# Nanobody swaps against a YCII-related domain protein

The target is a YCII-related domain-containing protein from Actinomycetes.

Target sequence: MKYILLAYTNKADWDSVDIESPEFLAMCQFYEDLGKELTESGEFVATEGLAHPSLTTTVRKGEGGAVAVDGPYAESKEVLASYAIVDTASHDRAVEIAARIAEAVGDTIEIRPIPDGAEGSVPADGAAPAGS

Starting nanobody, numbered sequentially along the chain: QVQLVESGGGLVQPGGSLRLSCAASGFIRYIDIMAWFRQAPGKEREGVSWLHTHSGSTTYVDSVKDRFTISRHNANNTVYLQMNMLKPEDTAIYYCAAIELIPPPFQPGARYYWGQGTQVTVSS

Folding the sequences together gives this model.
């Protein structure tokens, strides 16, 4: 089952990171090692780091059509910084991976399953499921 | 693609002052940190001072604290390093760096763009 891991970090910490600190360097090493581990186990699917939240554009429906505004949808002390997608045998394994990240880095990790359309789909008329 | 051009290096006596400049151009919108590094002969490159572009927060290594000041001017994407009370141990090539923080997970923590460097020599 695929799971998205959404990593939220403290905005003040992002805005004041000490790039020469042992803590920052250890975090970099941790992520390198975790990435290799998950690639070797076949659990790694995808990951991306996001730009600073000040570069966010929010688009929503307005009276005269779509409206784009600068800034995140909601203001928060914790901001979305990155995501990963892992393919694990269980939810408990995804939680284990997220717990290692949270302990090593201090980020808050939100985990959400990405449903397999073939397993979750029932054909409308008995046809085979799409994308299975 | 970020391009960085340093200037302002030179020869100065102990106790003197220099101001280094770093002009940034190209795709700079993603830069989280503008920094100064230095490399003395036979030593590894080390961080000196950095400025967080989104907060304006500044950091200095202990050896330059209260002697060096990093600053930015709004209109031209230029970062400065004011170096006061210079010592012979400050002799190095000074590099400007622009840094994209690449937040976890599973990626390098930062991507660095480097200038060519400018020589600072403090002679007794």
């Amino acid at each position: 089952m695929k799971y998205i891991l959404l990593a939220y970090t403290n905005k003040a910490d992002w805005d004041s990171v000490d790039i020469e600190s042992p803590e920052f360097l250890a975090m970099c090493q941790f992520y390198e090692d975790l990435g290799k581990e998950l690639t070797e186990s076949g659990e790694f699917v995808a990951t991306e780091g996001l730009a600073h939240p000040s570069l966010t554009t929010t688009v929503r429906k307005g009276e005269g059509g779509a409206v784009a505004v600068d800034g995140p949808y909601a203001e928060s002390k914790e901001v979305l910084a990155s995501y990963a997608i892992v393919d694990t045998a269980s939810h408990d394994r995804a939680v284990e991976i997220a717990a290692r990240i949270a302990e090593a880095v201090g980020d808050t990790i939100e985990i959400r399953p990405i449903p397999d359309g073939a397993e979750g789909s029932v054909p409308a008329d008995g046809a085979a499921p799409a994308g299975s | 693609q970020v391009q960085l051009v340093e200037s302002g290096g030179g020869l100065v006596q102990p106790g003197g002052s220099l101001r280094l400049s770093c002009a940034a151009s190209g795709f700079i919108r993603y830069i989280d940190i503008m920094a100064w590094f230095r490399q003395a002969p036979g030593k590894e490159r080390e961080g000196v001072s950095w400025l967080h572009t989104h907060s304006g927060s500044t950091t200095y290594v202990d050896s330059v604290k209260d002697r060096f000041t990093i600053s930015r001017h709004n209109a031209n994407n230029t970062v400065y390093l004011q170096m006061n009370m210079l010592k012979p141990e400050d002799t190095a090539i000074y590099y400007c760096a622009a840094i994209e923080l690449i937040p976890p997970p599973f990626q390098p923590g930062a991507r660095y763009y480097w200038g060519q460097g400018t020589q600072v020599t403090v002679s007794s």

All structures and binding outcomes here are computed predictions, not measurements.

## 1. P105G+F106K

In the binder's CDR3, P105 lies against target Y31 and S82 through A84, while F106 sits among hydrophobic target residues including L34, L38 and F44. What happens with glycine and lysine there?

Result: Predicted affinity is about unchanged, and the starting design remains the running best. Both new residues only graze the target, and binder Q107 leaves target T47. The contacts do not explain why so much lost packing costs so little.

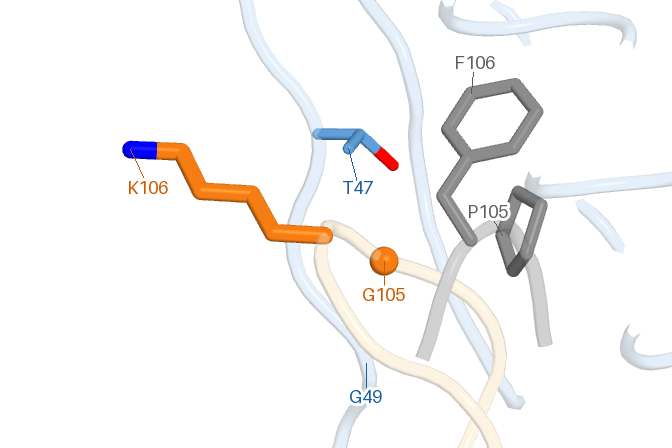
P105G+F106K near target T47 and G49, with the old binder overlaid on the new pose, old side chains gray, new ones orange and target residues blue. Here and below, any dashes link polar atoms that lie close in one sampled model; the description keeps to bonds found in a majority of the models.

## 2. I33F

Binder I33, in CDR1, just brushes target loop residues V17 and I19. How does phenylalanine compare?

Result: The mutant is predicted to bind worse. F33 presses against both residues, but binder H52 loses its hydrogen bond to the target V17 backbone and bonds to that of W14 instead. The ring may crowd the loop out of position.

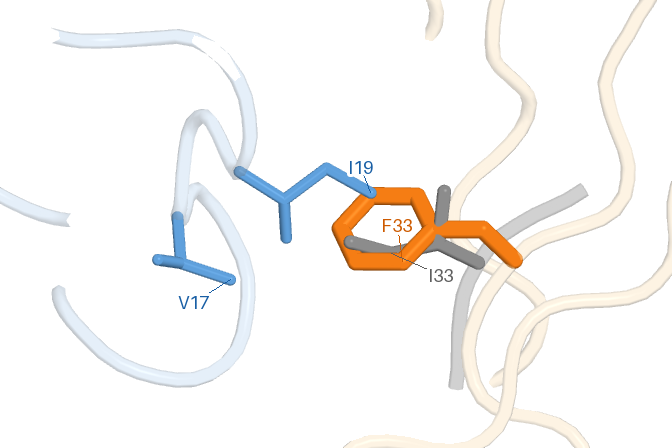
I33F with target V17 and I19.

## 3. L101F

Binder L101, in CDR3, rests on target V17 and F24. What does an aromatic ring do here?

Result: Computed binding goes down. F101 reaches target W14, V17 and I19 but leaves F24, and binder P105 loses its backbone hydrogen bond to target T47. The added bulk probably shifts CDR3.

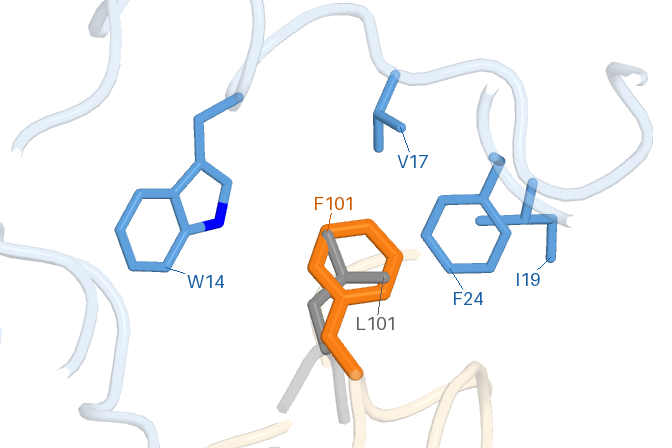
L101F among target W14, V17, I19 and F24.

## 4. H54Q

In CDR2, binder H54 leans on target H52 and hydrogen-bonds to target S54. What if it becomes glutamine?

Result: Predicted affinity decreases. Q54 keeps the same partners, so the contacts offer no explanation.

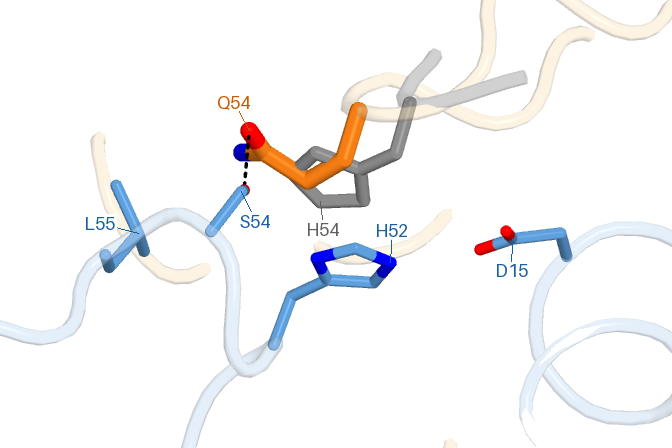
H54Q beside target H52 and S54.

## 5. P104S

Binder P104, in CDR3, touches target Y31. What difference does a small polar residue make?

Result: Computed binding holds about level, so the swap is not kept. S104 hydrogen-bonds to target T47 while the binder P105 backbone stops doing so, perhaps an even trade.

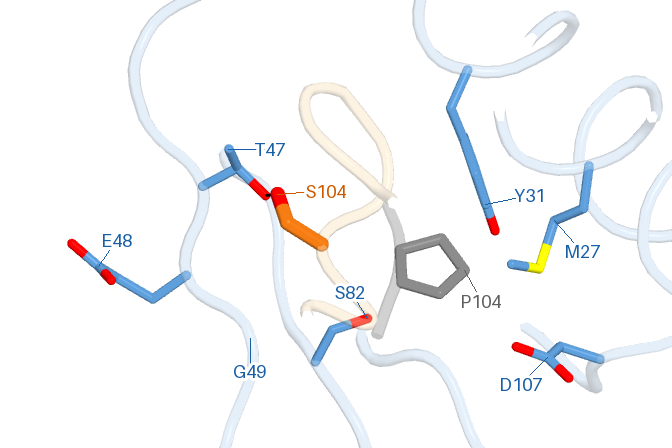
P104S near target Y31 and T47.

## 6. S57I+P105I

Binder S57, in CDR2, grazes target D15. Binder P105 contacts target Y31 and the S82 through A84 strand, its backbone bonded to T47. How does isoleucine fare at both positions?

Result: The mutant is predicted to bind better and becomes the running best. I57 meets target S16, while I105 reaches target A7 and keeps the T47 bond. Binder P108 also settles against target C28 and Y31. Fuller hydrophobic packing may be responsible, though neither swap is tested alone.

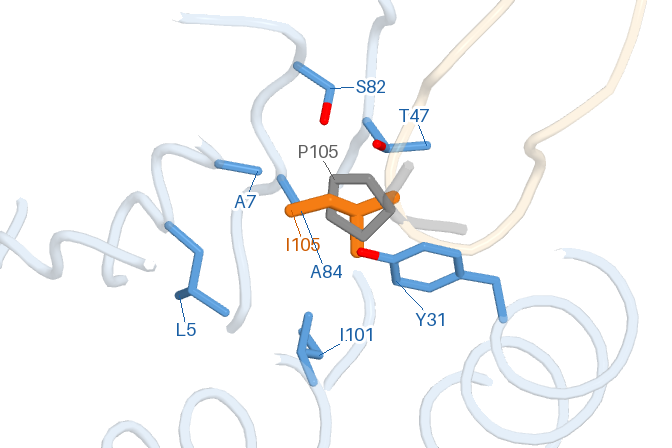
P105I among target A7, Y31, T47 and A84.

## 7. S55Y

Binder S55, in CDR2, touches target D15 and hydrogen-bonds to its backbone. What does tyrosine change?

Result: Predicted affinity decreases. Y55 bonds to target K11, but the D15 bond disappears, as does a backbone bond from binder P103 to target S82. Serine's short reach seems better suited to the nearby target backbone.

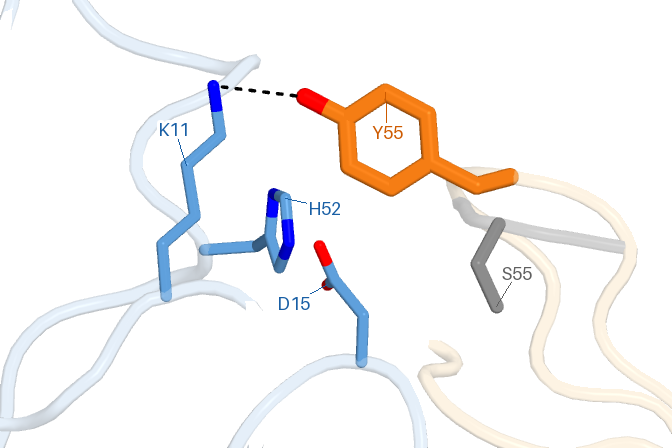
S55Y with target K11 and D15.

## 8. D32E

Binder D32, in CDR1, makes only glancing contact with target W14 and H52. Does a longer acid matter?

Result: Predicted affinity hardly moves, and D32 stays. E32 hydrogen-bonds to target W14 and the target H52 backbone, but binder L101 leaves target V17 and binder F106 leaves target V86. Gains and losses may cancel.

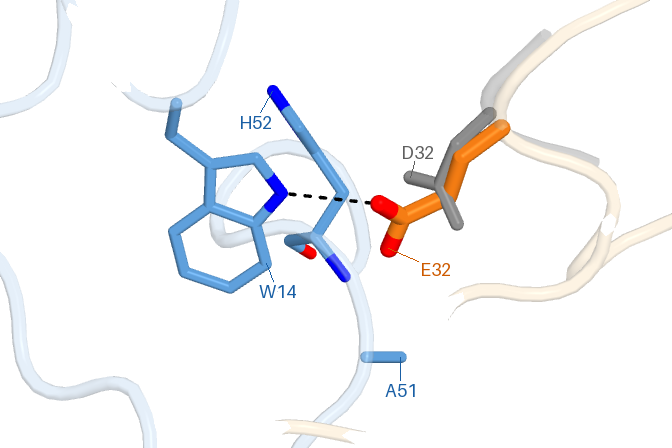
D32E between target W14 and H52.

## 9. H52G+P108V

Binder H52, in CDR2, lies along target D15 through V17 and bonds to the V17 backbone. Binder P108, in CDR3, rests on target C28 and Y31. What follows from glycine and valine, respectively?

Result: Computed binding goes down. V108 finds target F24, M27 and Y31, but G52 makes no lasting contact. Losing histidine's hold on the loop is a plausible cause, although the swaps cannot be separated.

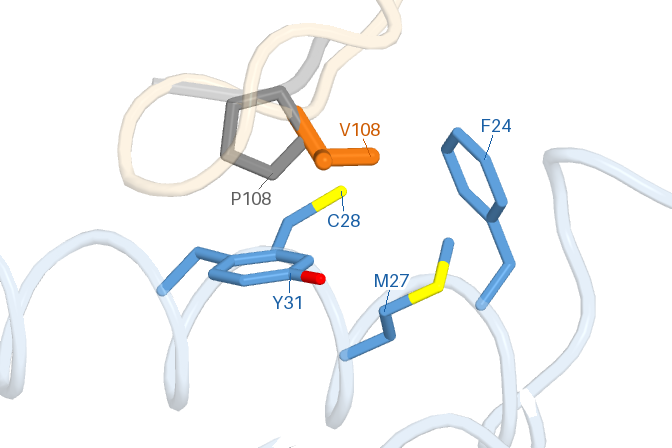
P108V near target F24, M27, C28 and Y31.

## 10. D32N

Binder D32 skims target W14 and H52. What does removing its charge do?

Result: The mutant is predicted to bind about equally well and is not kept. N32 touches the same residues just as lightly, suggesting that the charge contributes little.

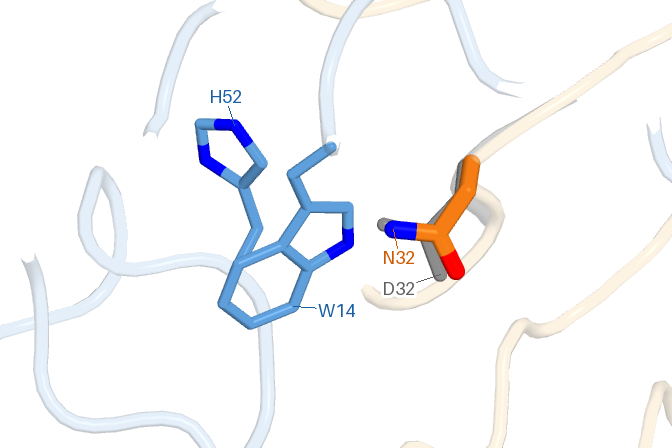
D32N beside target W14 and H52.

## 11. P104A

In the running best, binder P104 lies on target strand residues E48 and G49. How does alanine compare?

Result: Predicted affinity increases, making this the running best. A104 stays against target E48, and binder F106 now reaches target I101. Removing the ring may let CDR3 seat more closely. Serine gave no such gain in the starting design, so the replacement or its neighbors probably matter too.

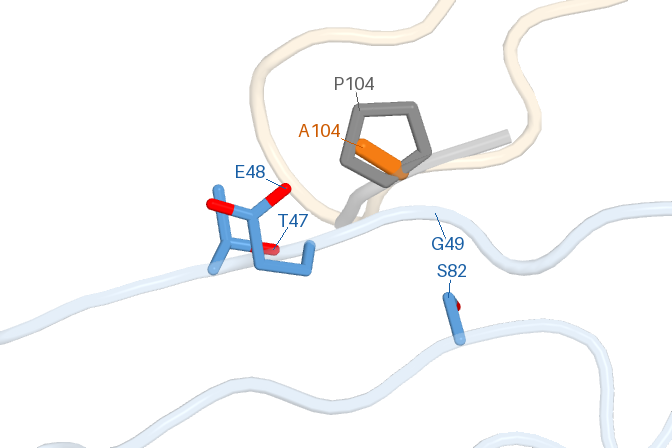
P104A near target E48 and G49.

## 12. Y112E

Binder Y112, in CDR3, brushes target I19. What happens with a negative charge here?

Result: Computed binding is essentially unchanged, and Y112 stays. E112 also makes only faint contact with I19, so this position is probably peripheral.

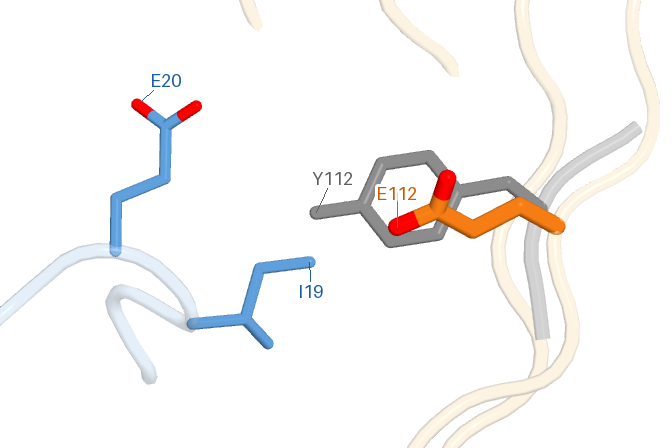
Y112E near target I19 and E20.

## 13. D32P+L101R

Binder D32 grazes target W14 and H52, while binder L101 rests on target V17. What do proline and arginine do in their places?

Result: The mutant is predicted to bind far worse. No reliable pose emerges, so contacts cannot explain the drop. Arginine may put charge into a hydrophobic patch, or proline may distort CDR1.

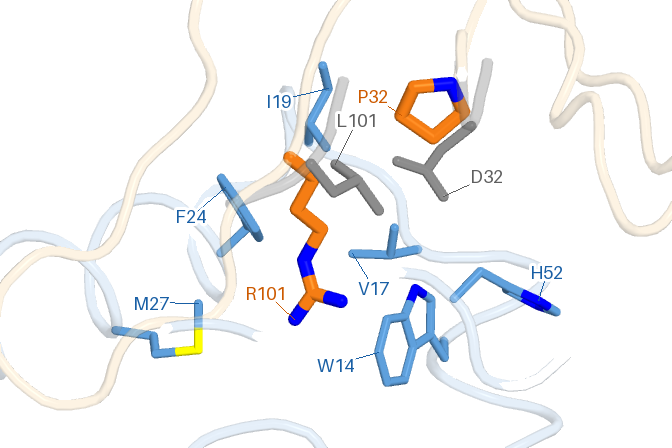
D32P+L101R with target W14, V17, F24 and H52.

## 14. A104G+G109N

In CDR3, binder A104 touches target E48, and binder G109 skims target F24 and C28. What is the effect of glycine at 104 and asparagine at 109?

Result: Predicted affinity stays about the same, so neither swap is kept. G104 touches the target lightly, and N109 has no consistent partner. A backbone bond to target S82 passes from binder P103 to I105, suggesting rearrangement without net gain.

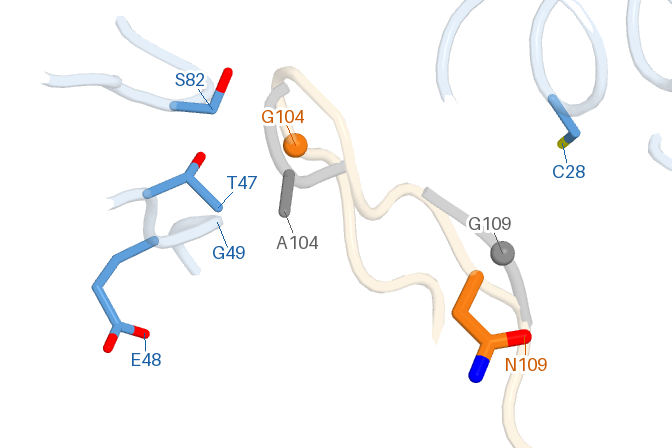
A104G+G109N near target C28, E48, G49 and S82.

## 15. A110L

Binder A110, in CDR3, has no persistent contact with the target. What does leucine change?

Result: Computed binding goes up, and the mutant becomes the running best. L110 nestles against target I19 and F24, and the binder I105 backbone gains a bond to target S82. The longer side chain likely covers a hydrophobic patch that alanine cannot reach.

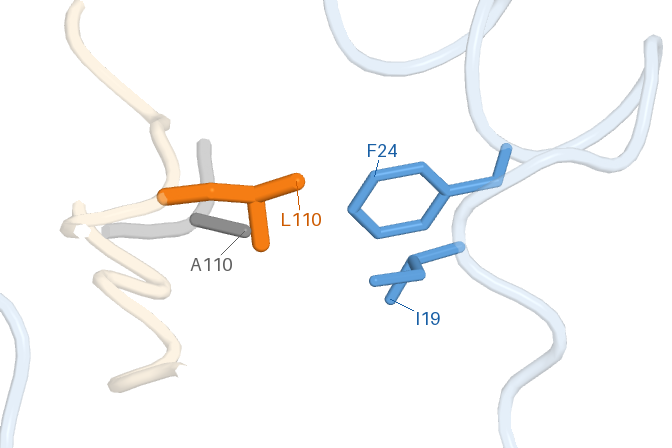
A110L with target I19 and F24.

## 16. H52Q+I105Y

Binder H52 lines target D15 through V17. Binder I105 contacts target Y31, Y83 and A84, with backbone bonds to T47 and S82. How do glutamine and tyrosine fare?

Result: Predicted affinity decreases sharply. Q52 bonds to the target S16 and V17 backbone, and Y105 extends to target L5, A7 and I101. However, binder residues 103 and 105 lose their bonds to target S82. Tyrosine may pry CDR3 off that strand, but glutamine could also contribute.

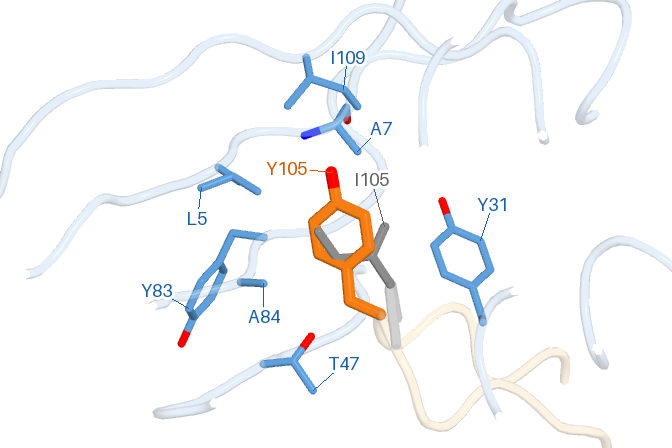
I105Y among target L5, A7, Y31 and A84.

## 17. A104P

Binder A104 sits against target E48. What does restoring proline do now?

Result: The mutant is predicted to bind worse. P104 touches target T47 and E48, but binder I105 loses its bond to target S82 and binder P103 leaves target W14. As in mutant 11, the rigid ring appears to hinder the fit of its neighbors.

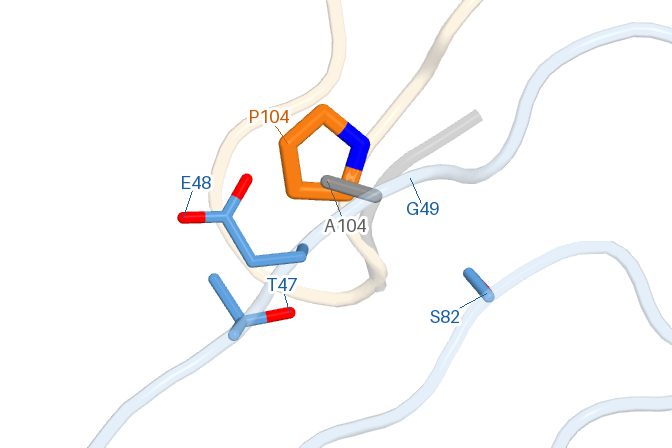
A104P near target T47, E48 and S82.

## 18. F106L

Binder F106 occupies a pocket lined by target L34, G35, L38, F44, A84, V86 and I101. How does leucine compare?

Result: Computed binding shows little change, and F106 stays. L106 keeps target L34, G35, L38 and F44 but loses the rest. Together with mutant 1, this suggests that the ring is not essential.

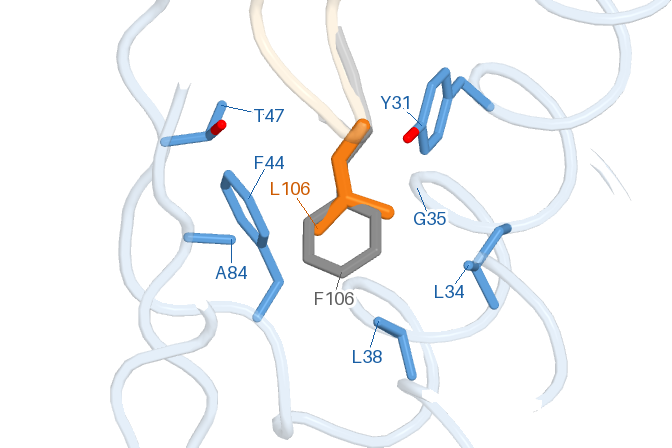
F106L among target L34, G35, L38 and F44.

## What this target wants from a binder

The overall best is mutant 15, carrying S57I+P104A+P105I+A110L. It is predicted to bind far better than the starting design, with a confidently modelled interface.

Final sequence: QVQLVESGGGLVQPGGSLRLSCAASGFIRYIDIMAWFRQAPGKEREGVSWLHTHSGITTYVDSVKDRFTISRHNANNTVYLQMNMLKPEDTAIYYCAAIELIPAIFQPGLRYYWGQGTQVTVSS

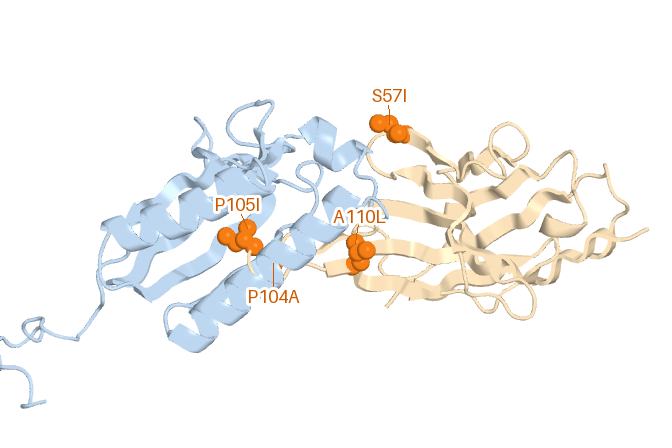
The final complex, with the target pale blue, the binder pale orange and side chains that differ from the start as orange spheres.

The predictions favor a hydrophobic CDR3 whose backbone hydrogen-bonds to target strand residues T47 and S82. Binder P103 and I105 make these bonds, with alanine preferred to proline between them. Phenylalanine or leucine at binder 106 suits the pocket around target L38, and leucine at 110 covers target I19 and F24.

In CDR2, the predictions favor keeping H52 and S55, which bond to the target V17 and D15 backbone, along with H54. Isoleucine at binder 57 and at 105 is supported only as a pair.

Avoid aromatic bulk at binder 33, 55 and 101, as well as the combinations D32P+L101R, H52G+P108V and H52Q+I105Y. Polar swaps at binder 32 and 112 make little predicted difference. Extra contacts do not raise predicted affinity in mutants that also give up the binder's hydrogen bonds to these target loops and strands.